The target was a chemoreceptor zinc-binding domain-containing protein from Aquificota, possibly a single domain of it, and the binder was a nanobody.

Target sequence: MVDVKFYMAQHELYIKRLKRAIESRGDFAYKECCRDTKENCCAFGQTFYREIMPNLEEFPEPIREVILQIEKVHCEFHEIGKQIDSKNPDEALVKKMQDISLTLYQLLMKLERMLIGVEKV

Starting nanobody: QVQLVESGGGLVRTGGSLRLSCAASGSIHNILIIKWYRQAPGLQREWIATIFNSEYIEYASSVEGRFTGSRENEETVYLYLNNLEPEDTAVYYCEVFELSSSRRYWGQGTQVTVSS

A model of the two together, with the target as the first chain:
Amino acid sequence: MVDVKFYMAQHELYIKRLKRAIESRGDFAYKECCRDTKENCCAFGQTFYREIMPNLEEFPEPIREVILQIEKVHCEFHEIGKQIDSKNPDEALVKKMQDISLTLYQLLMKLERMLIGVEKV
Amino acid sequence: QVQLVESGGGLVRTGGSLRLSCAASGSIHNILIIKWYRQAPGLQREWIATIFNSEYIEYASSVEGRFTGSRENEETVYLYLNNLEPEDTAVYYCEVFELSSSRRYWGQGTQVTVSS
């Protein structure tokens, strides 16, 4: 079965490092979501595009829809994150990044419930 | 390295019931889908069920209403065969799709024989 906890953990590690860099006004090594390039990928993206996306058609249609939403939101998170200057952070962009992160967590939790059969689309 | 063992086949009379099992063992990681097929002598293999979990199970029209699948856990699936007819006589196979390898594996099958 898909290991949703791995994806949640990798996202949590990345956003924690980004938040710490913002709080300290330090440097941050931004990563790509791995959709449009295979270079400089976050761990979430590396596994997602190796294991999930090539096998998308094996999932029931309602689950495929949630996976596609996860893909979109994950890449949006990285695009907004890259716009944040961690040494001079824009509060509106930080807020937006945090809102997108919450949406990603909600989608991952929904996916996990669907995979174990306790939630219907 | 994946080993699939189908079991529960046998000889039953028309109207009888059987429970088939498909159990995967060995170095198995991330089994996504388990499917059931059957093959009667001289005929092509026929898909009969796809089991993802309790919410996402599909059946061929030839068995819908009579056969019920359930997934015990990631490695084990049952297929309950009810109201069996002579036309259901076949070797029943399970197939698994392993997500981590993107590979499919088959068992050796279990014989179901339905007598008049």

The site comprised the target's N-terminal Met1 and Val2, helix and loop residues from Glu51 to Ile63, and a stretch from Met114 to Glu119. Numbering is sequential along each chain and follows no antibody scheme. All structures were computed, and effects on binding were inferred from those models without measurement.

The first variant had phenylalanine in place of Leu32, histidine in place of Tyr56, tyrosine in place of Phe97 and methionine in place of Leu99, and was predicted to weaken binding. The original residues spanned all three binding loops and lay against target residues including Phe59, Pro60, Glu58 and Asn55. The variant could not be placed reliably, leaving the cause unresolved.

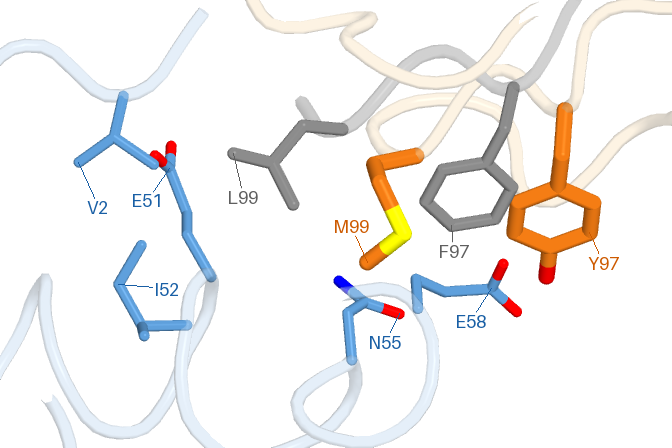
Binder Met99 and Tyr97, overlaid on the earlier pose near target Val2, Asn55 and Glu58, with old side chains gray, new ones orange and target residues blue. Dashes in these pictures mark polar contacts in a single prediction; the discussion ignores those that don't recur across predictions.

Threonine in place of Asn30, tryptophan in place of Ile31, phenylalanine in place of Leu32 and serine in place of Tyr56 were together expected to hurt. No dependable pose emerged. Serine removed a ring that had covered target Pro60, Pro62 and Ile63, but the CDR1 replacements beside target Met1 and Phe59 could also have contributed.

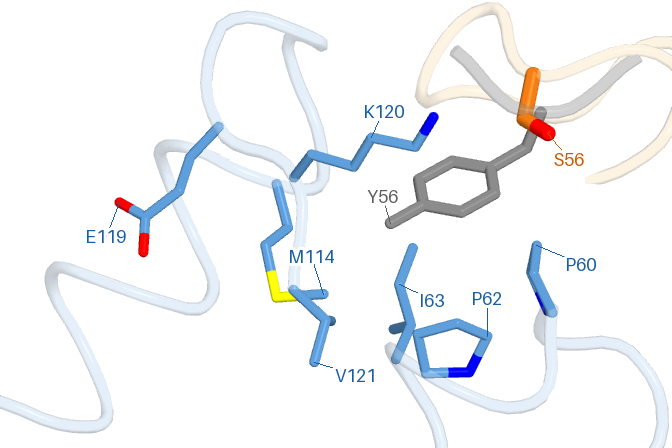
Binder Ser56, overlaid on the earlier pose near target Pro60, Pro62 and Ile63.

Tryptophan in place of Phe52 alone was predicted to weaken binding. This CDR2 phenylalanine had rested against the hydrophobic target residues Phe59, Pro60, Ile63 and Leu115. The larger ring may have fitted poorly in this background, although its pose was too uncertain to tell.

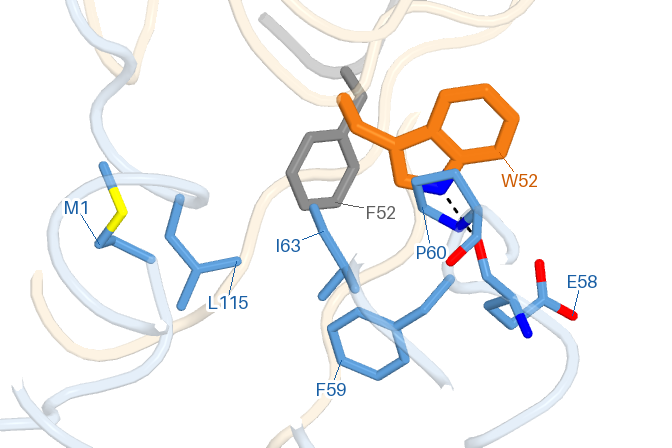
Binder Trp52 with target Phe59, Pro60, Ile63 and Leu115.

With asparagine in place of Ile33, predicted binding strengthened greatly. Isoleucine had only pressed against target Glu58, whereas the new CDR1 amide formed hydrogen bonds with its side chain and backbone. A donor probably suited this acidic residue better than a hydrocarbon did. This variant became the best design so far.

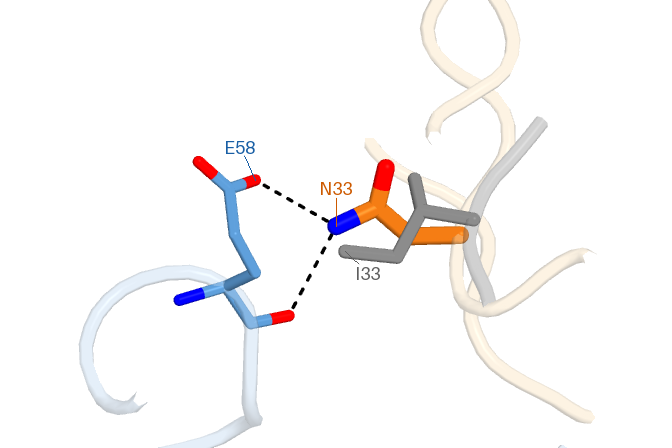
Binder Asn33 beside target Glu58.

Tryptophan in place of Asn33 left predicted binding about the same. The indole, also a donor, kept a hydrogen bond to target Glu58 and packed against it. That packing may have offset the loss of the backbone bond and of a salt bridge from binder Lys35 to the same glutamate. Asn33 was retained.

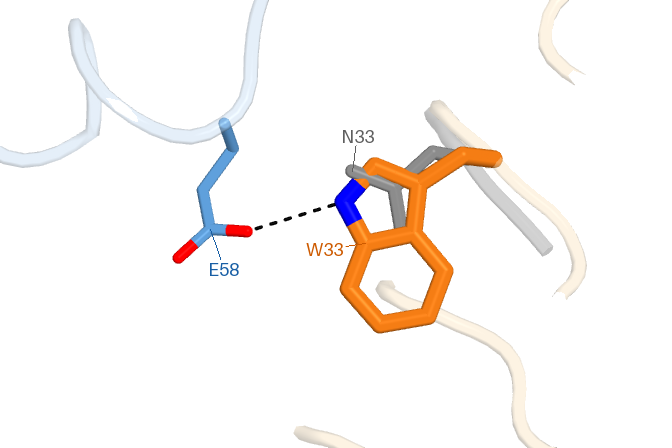
Binder Trp33 beside target Glu58.

The next variant combined serine in place of His29, tryptophan in place of both Asn33 and Phe52, and valine in place of Glu55, and was expected to help. Trp33 again bonded to target Glu58 at the expense of the Lys35 salt bridge. Trp52 gave up target Met1, Ile63 and Leu115 but stayed on Phe59 and Pro60, and it bonded to the Glu58 backbone, as Asn33 had done. Val55 lay against target Gly117 like the glutamate before it, Ser29 had no stable contact, and binder Leu99 gained target Phe59. Neither tryptophan had helped alone, so the gain may have depended on context or on the other replacements. All four were carried forward.

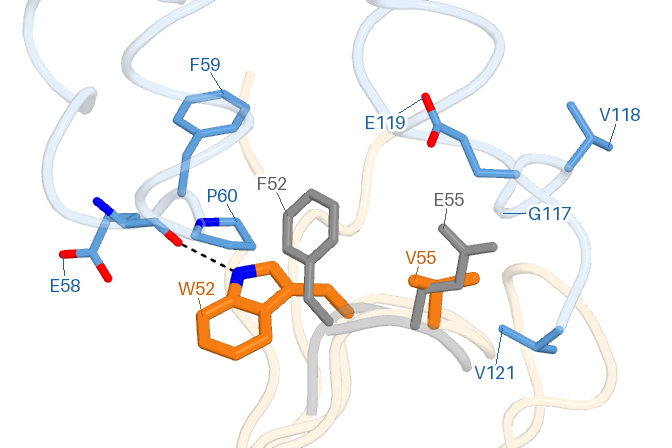
Binder Trp52 and Val55 with target Glu58, Phe59, Pro60 and Gly117.

Phenylalanine in place of Leu32 with glutamine in place of Asn53 was predicted to weaken binding sharply. Phe32 kept leucine's contacts with target Glu58 and Phe59. Gln53, however, lay against target Met1 and lost asparagine's hydrogen bonds to the backbone of Met114 and Leu115. The longer amide was a plausible cause, though it was not tested alone.

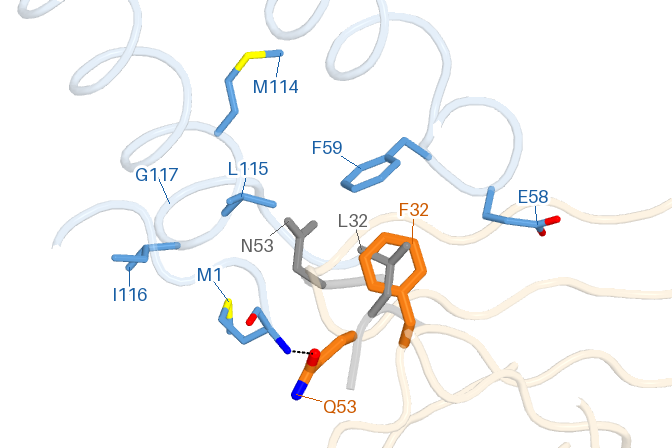
Binder Phe32 and Gln53 with target Met1, Glu58, Phe59, Met114 and Leu115.

Leucine in place of Phe97 made little predicted difference and was not kept. The smaller CDR3 side chain still met target Glu58 but no longer reached Asn55, while binder framework residue Glu74 gained a bond to the target Met1 backbone. An aromatic ring appeared dispensable here.

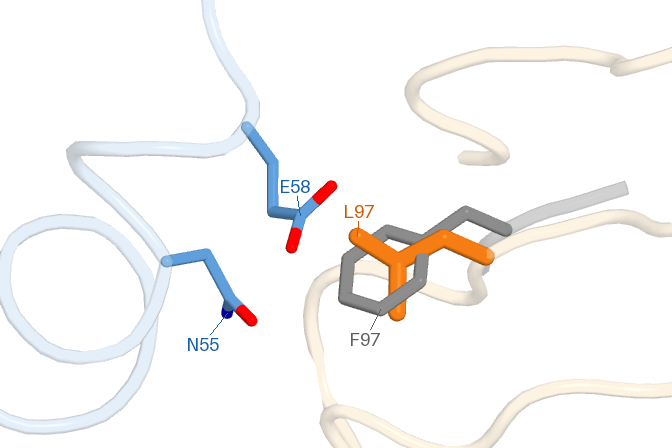
Binder Leu97 with target Asn55 and Glu58.

Phenylalanine in place of both Ile31 and Tyr56 was predicted to strengthen binding. Phe31 only grazed target Met1, and the backbone-to-backbone hydrogen bond with Met1 passed from binder residue 31 to Asn30. Phe56 covered target Pro60, Pro62, Ile63 and Met114 as tyrosine had. This nonpolar patch may have favored a ring without a hydroxyl, but the two effects were not separated. The pair joined the best design so far.

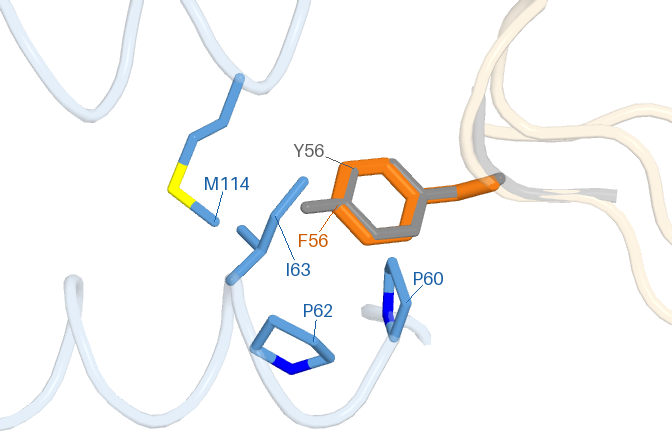
Binder Phe56 with target Pro60, Pro62, Ile63 and Met114.

A variant with valine in place of Leu32, proline in place of Trp33, aspartate in place of Ser100 and tyrosine in place of Ser102 was expected to hurt badly. It yielded no trustworthy pose, so explanations were tentative. Proline could not donate Trp33's bond to target Glu58, valine shortened a side chain touching Phe59, aspartate put negative charge near Glu51, and tyrosine displaced a small partner of Asn55.

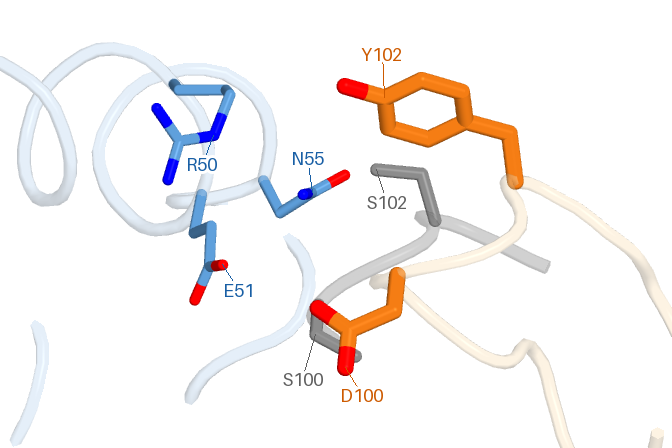
Binder Tyr102 and Asp100, overlaid on the earlier pose near target Arg50, Glu51 and Asn55.

Predicted binding weakened greatly with leucine in place of Ser54 and methionine in place of Phe97. Leu54 lost serine's faint contact with target Gly117, and Met97 kept the contacts with target Asn55 and Glu58. These small changes did not explain the result.

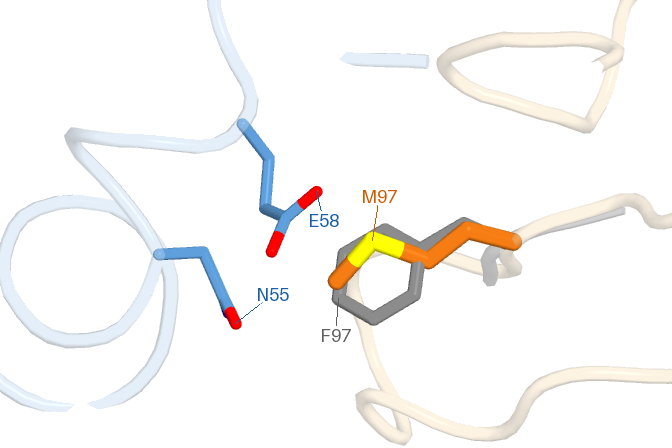
Binder Met97 with target Asn55 and Glu58.

Methionine in place of Trp33, histidine in place of Ser54, asparagine in place of Ser100 and threonine in place of Ser102 were also expected to hurt considerably. His54 gained a bond to the target Gly117 backbone, Asn100 packed against target Glu51, and the Lys35 salt bridge returned. However, Met33 could not hydrogen-bond to target Glu58, and Thr102 only brushed Asn55. The lost bonds may have outweighed the gains.

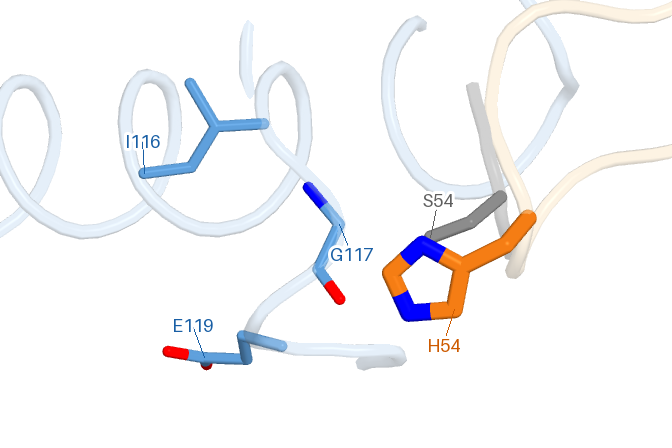
Binder His54 with target Ile116, Gly117 and Glu119.

Glutamate in place of Ser54 with lysine in place of the binder's own Glu58 had no clear effect on predicted binding and was not adopted. Neither new CDR2 residue engaged the target consistently, which probably explained why the charges were tolerated.

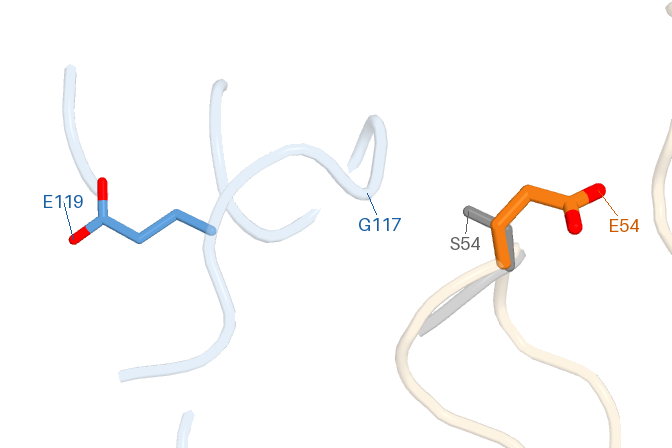
Binder Glu54 near target Gly117 and Glu119.

A large predicted weakening followed proline in place of Phe31, serine in place of Trp33, glutamate in place of Ser54 and arginine in place of Ser102. Pro31 took over the backbone bond to target Met1 from Asn30, and Glu54 again made no lasting contact. Ser33, probably too short, lost target Glu58, while Arg102 lay against Asn55 without bonding to it. These were the same polar links lost in the Met33 variant.

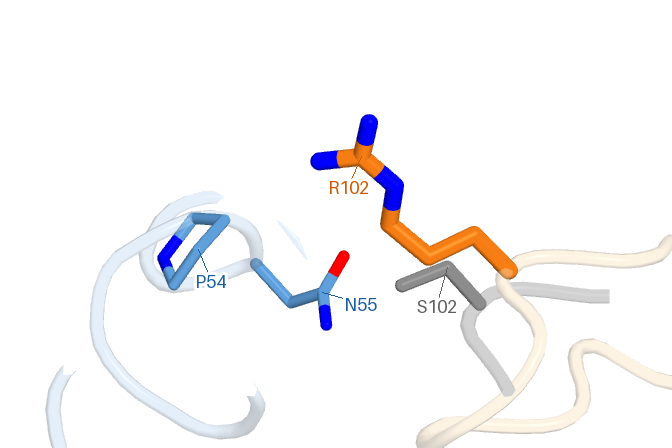
Binder Arg102 with target Pro54 and Asn55.

Lysine in place of Ile57 was expected neither to help nor to hurt. Neither side chain held a contact with the target at this CDR2 position, and isoleucine was retained.

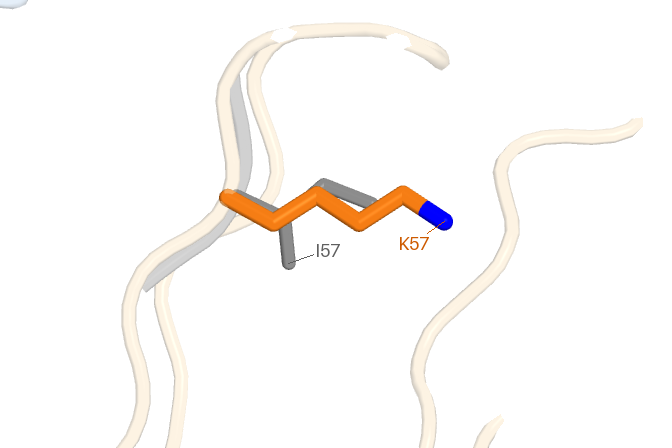
Binder Lys57, with no target residue close enough to be drawn.

Combining glutamate in place of Ser54 with lysine in place of Ile57 likewise left predicted binding essentially unchanged. Both stayed clear of the target, consistent with their earlier behavior, and neither was kept.

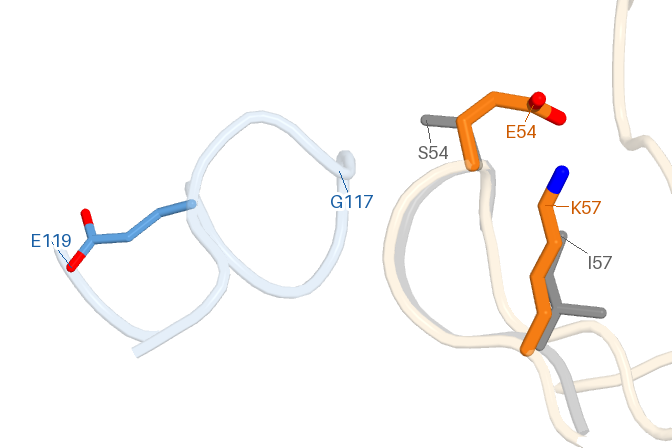
Binder Glu54 and Lys57, with target Gly117 and Glu119.

Leucine in place of Ser29, methionine in place of Phe31, isoleucine in place of Trp52 and asparagine in place of Ser54 were predicted to weaken binding severely. Ile52 kept target Pro60 but lost Phe59 and the Glu58 backbone bond. The pose shifted, and binder Asn53 exchanged its bonds to target Met114 and Leu115 for one to the Val2 backbone. Asn54 met target Met1, Met31 took over Asn30's bond to it, and Leu29 had no stable contact. Losing the large ring may have unseated CDR2.

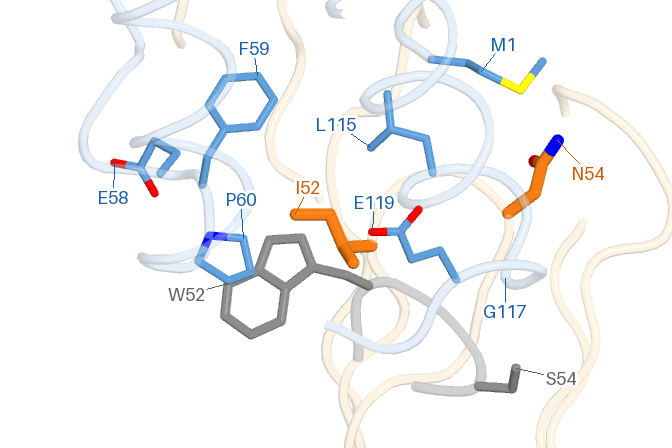
Binder Ile52 and Asn54 with target Met1, Glu58, Phe59, Pro60 and Gly117.

Tyrosine in place of Ser54, phenylalanine in place of Leu99, arginine in place of Ser102 and lysine in place of Arg104 were expected to hurt greatly. Phe99 added contact with target Glu51 and bonded to Asn55 through its backbone, but Tyr54 found no steady partner. Arg102 lay against target Pro54 and Asn55 without serine's hydrogen bond, and Lys104 lost arginine's salt bridge to Glu58. Bonds from binder Asn30 to Met1, Trp52 to Glu58 and Asn53 to Met114 also disappeared. The extra packing apparently could not compensate.

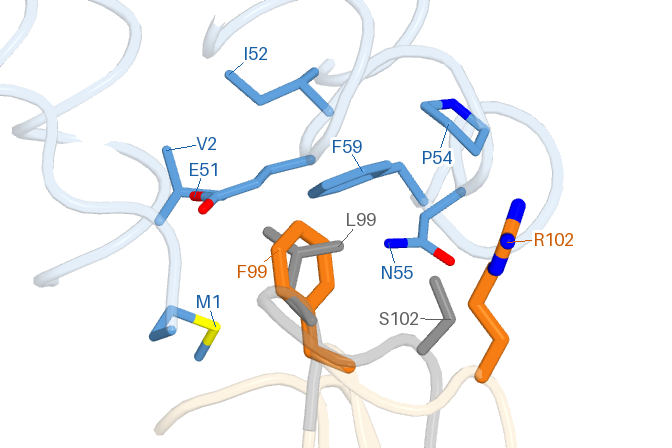
Binder Phe99 and Arg102 with target Val2, Glu51, Pro54, Asn55 and Phe59.

The best design overall was the variant that introduced Phe31 and Phe56, which also carried Ser29, Trp33, Trp52 and Val55. Its interface was modelled with confidence, and it was predicted to bind far more strongly than the starting nanobody.

Final sequence: QVQLVESGGGLVRTGGSLRLSCAASGSISNFLWIKWYRQAPGLQREWIATIWNSVFIEYASSVEGRFTGSRENEETVYLYLNNLEPEDTAVYYCEVFELSSSRRYWGQGTQVTVSS

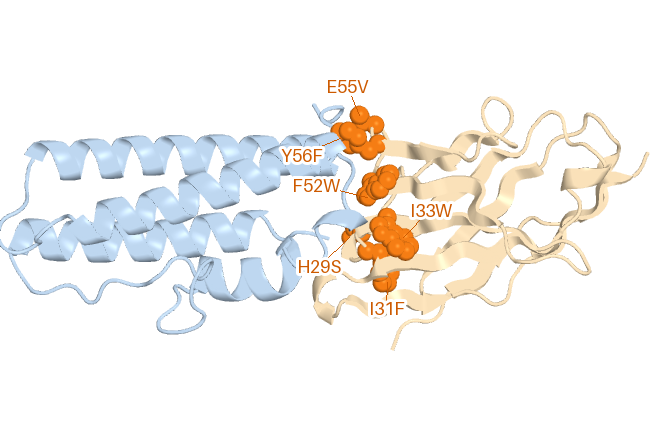
The final complex, with the target pale blue, the binder pale orange and side chains differing from the start as orange spheres.

The predictions favored surrounding target Glu58 with polar partners, most clearly a donor of sufficient reach at binder position 33, either asparagine or tryptophan. The best design added Arg104 for a salt bridge and Trp52 for a backbone bond, although Trp52 had hurt when introduced alone beside Ile33. The target's hydrophobic surface from Phe59 to Ile63 was best covered by Leu32 and aromatic rings at 52 and 56, with Leu99 reaching Val2 and Phe59. Short polar side chains were favored at 53, for the backbone of target Met114 and Leu115, and at 102, for Asn55, while the CDR1 backbone held Met1. Binder positions 54, 57 and 58 tolerated charge, and 97 accepted leucine. Replacements to avoid, with the caveat that they were tested only in groups, were those that removed the donor's bond at 33, removed the ring at 52 or 56, lengthened 53, enlarged 102 or broke the salt bridge from 104.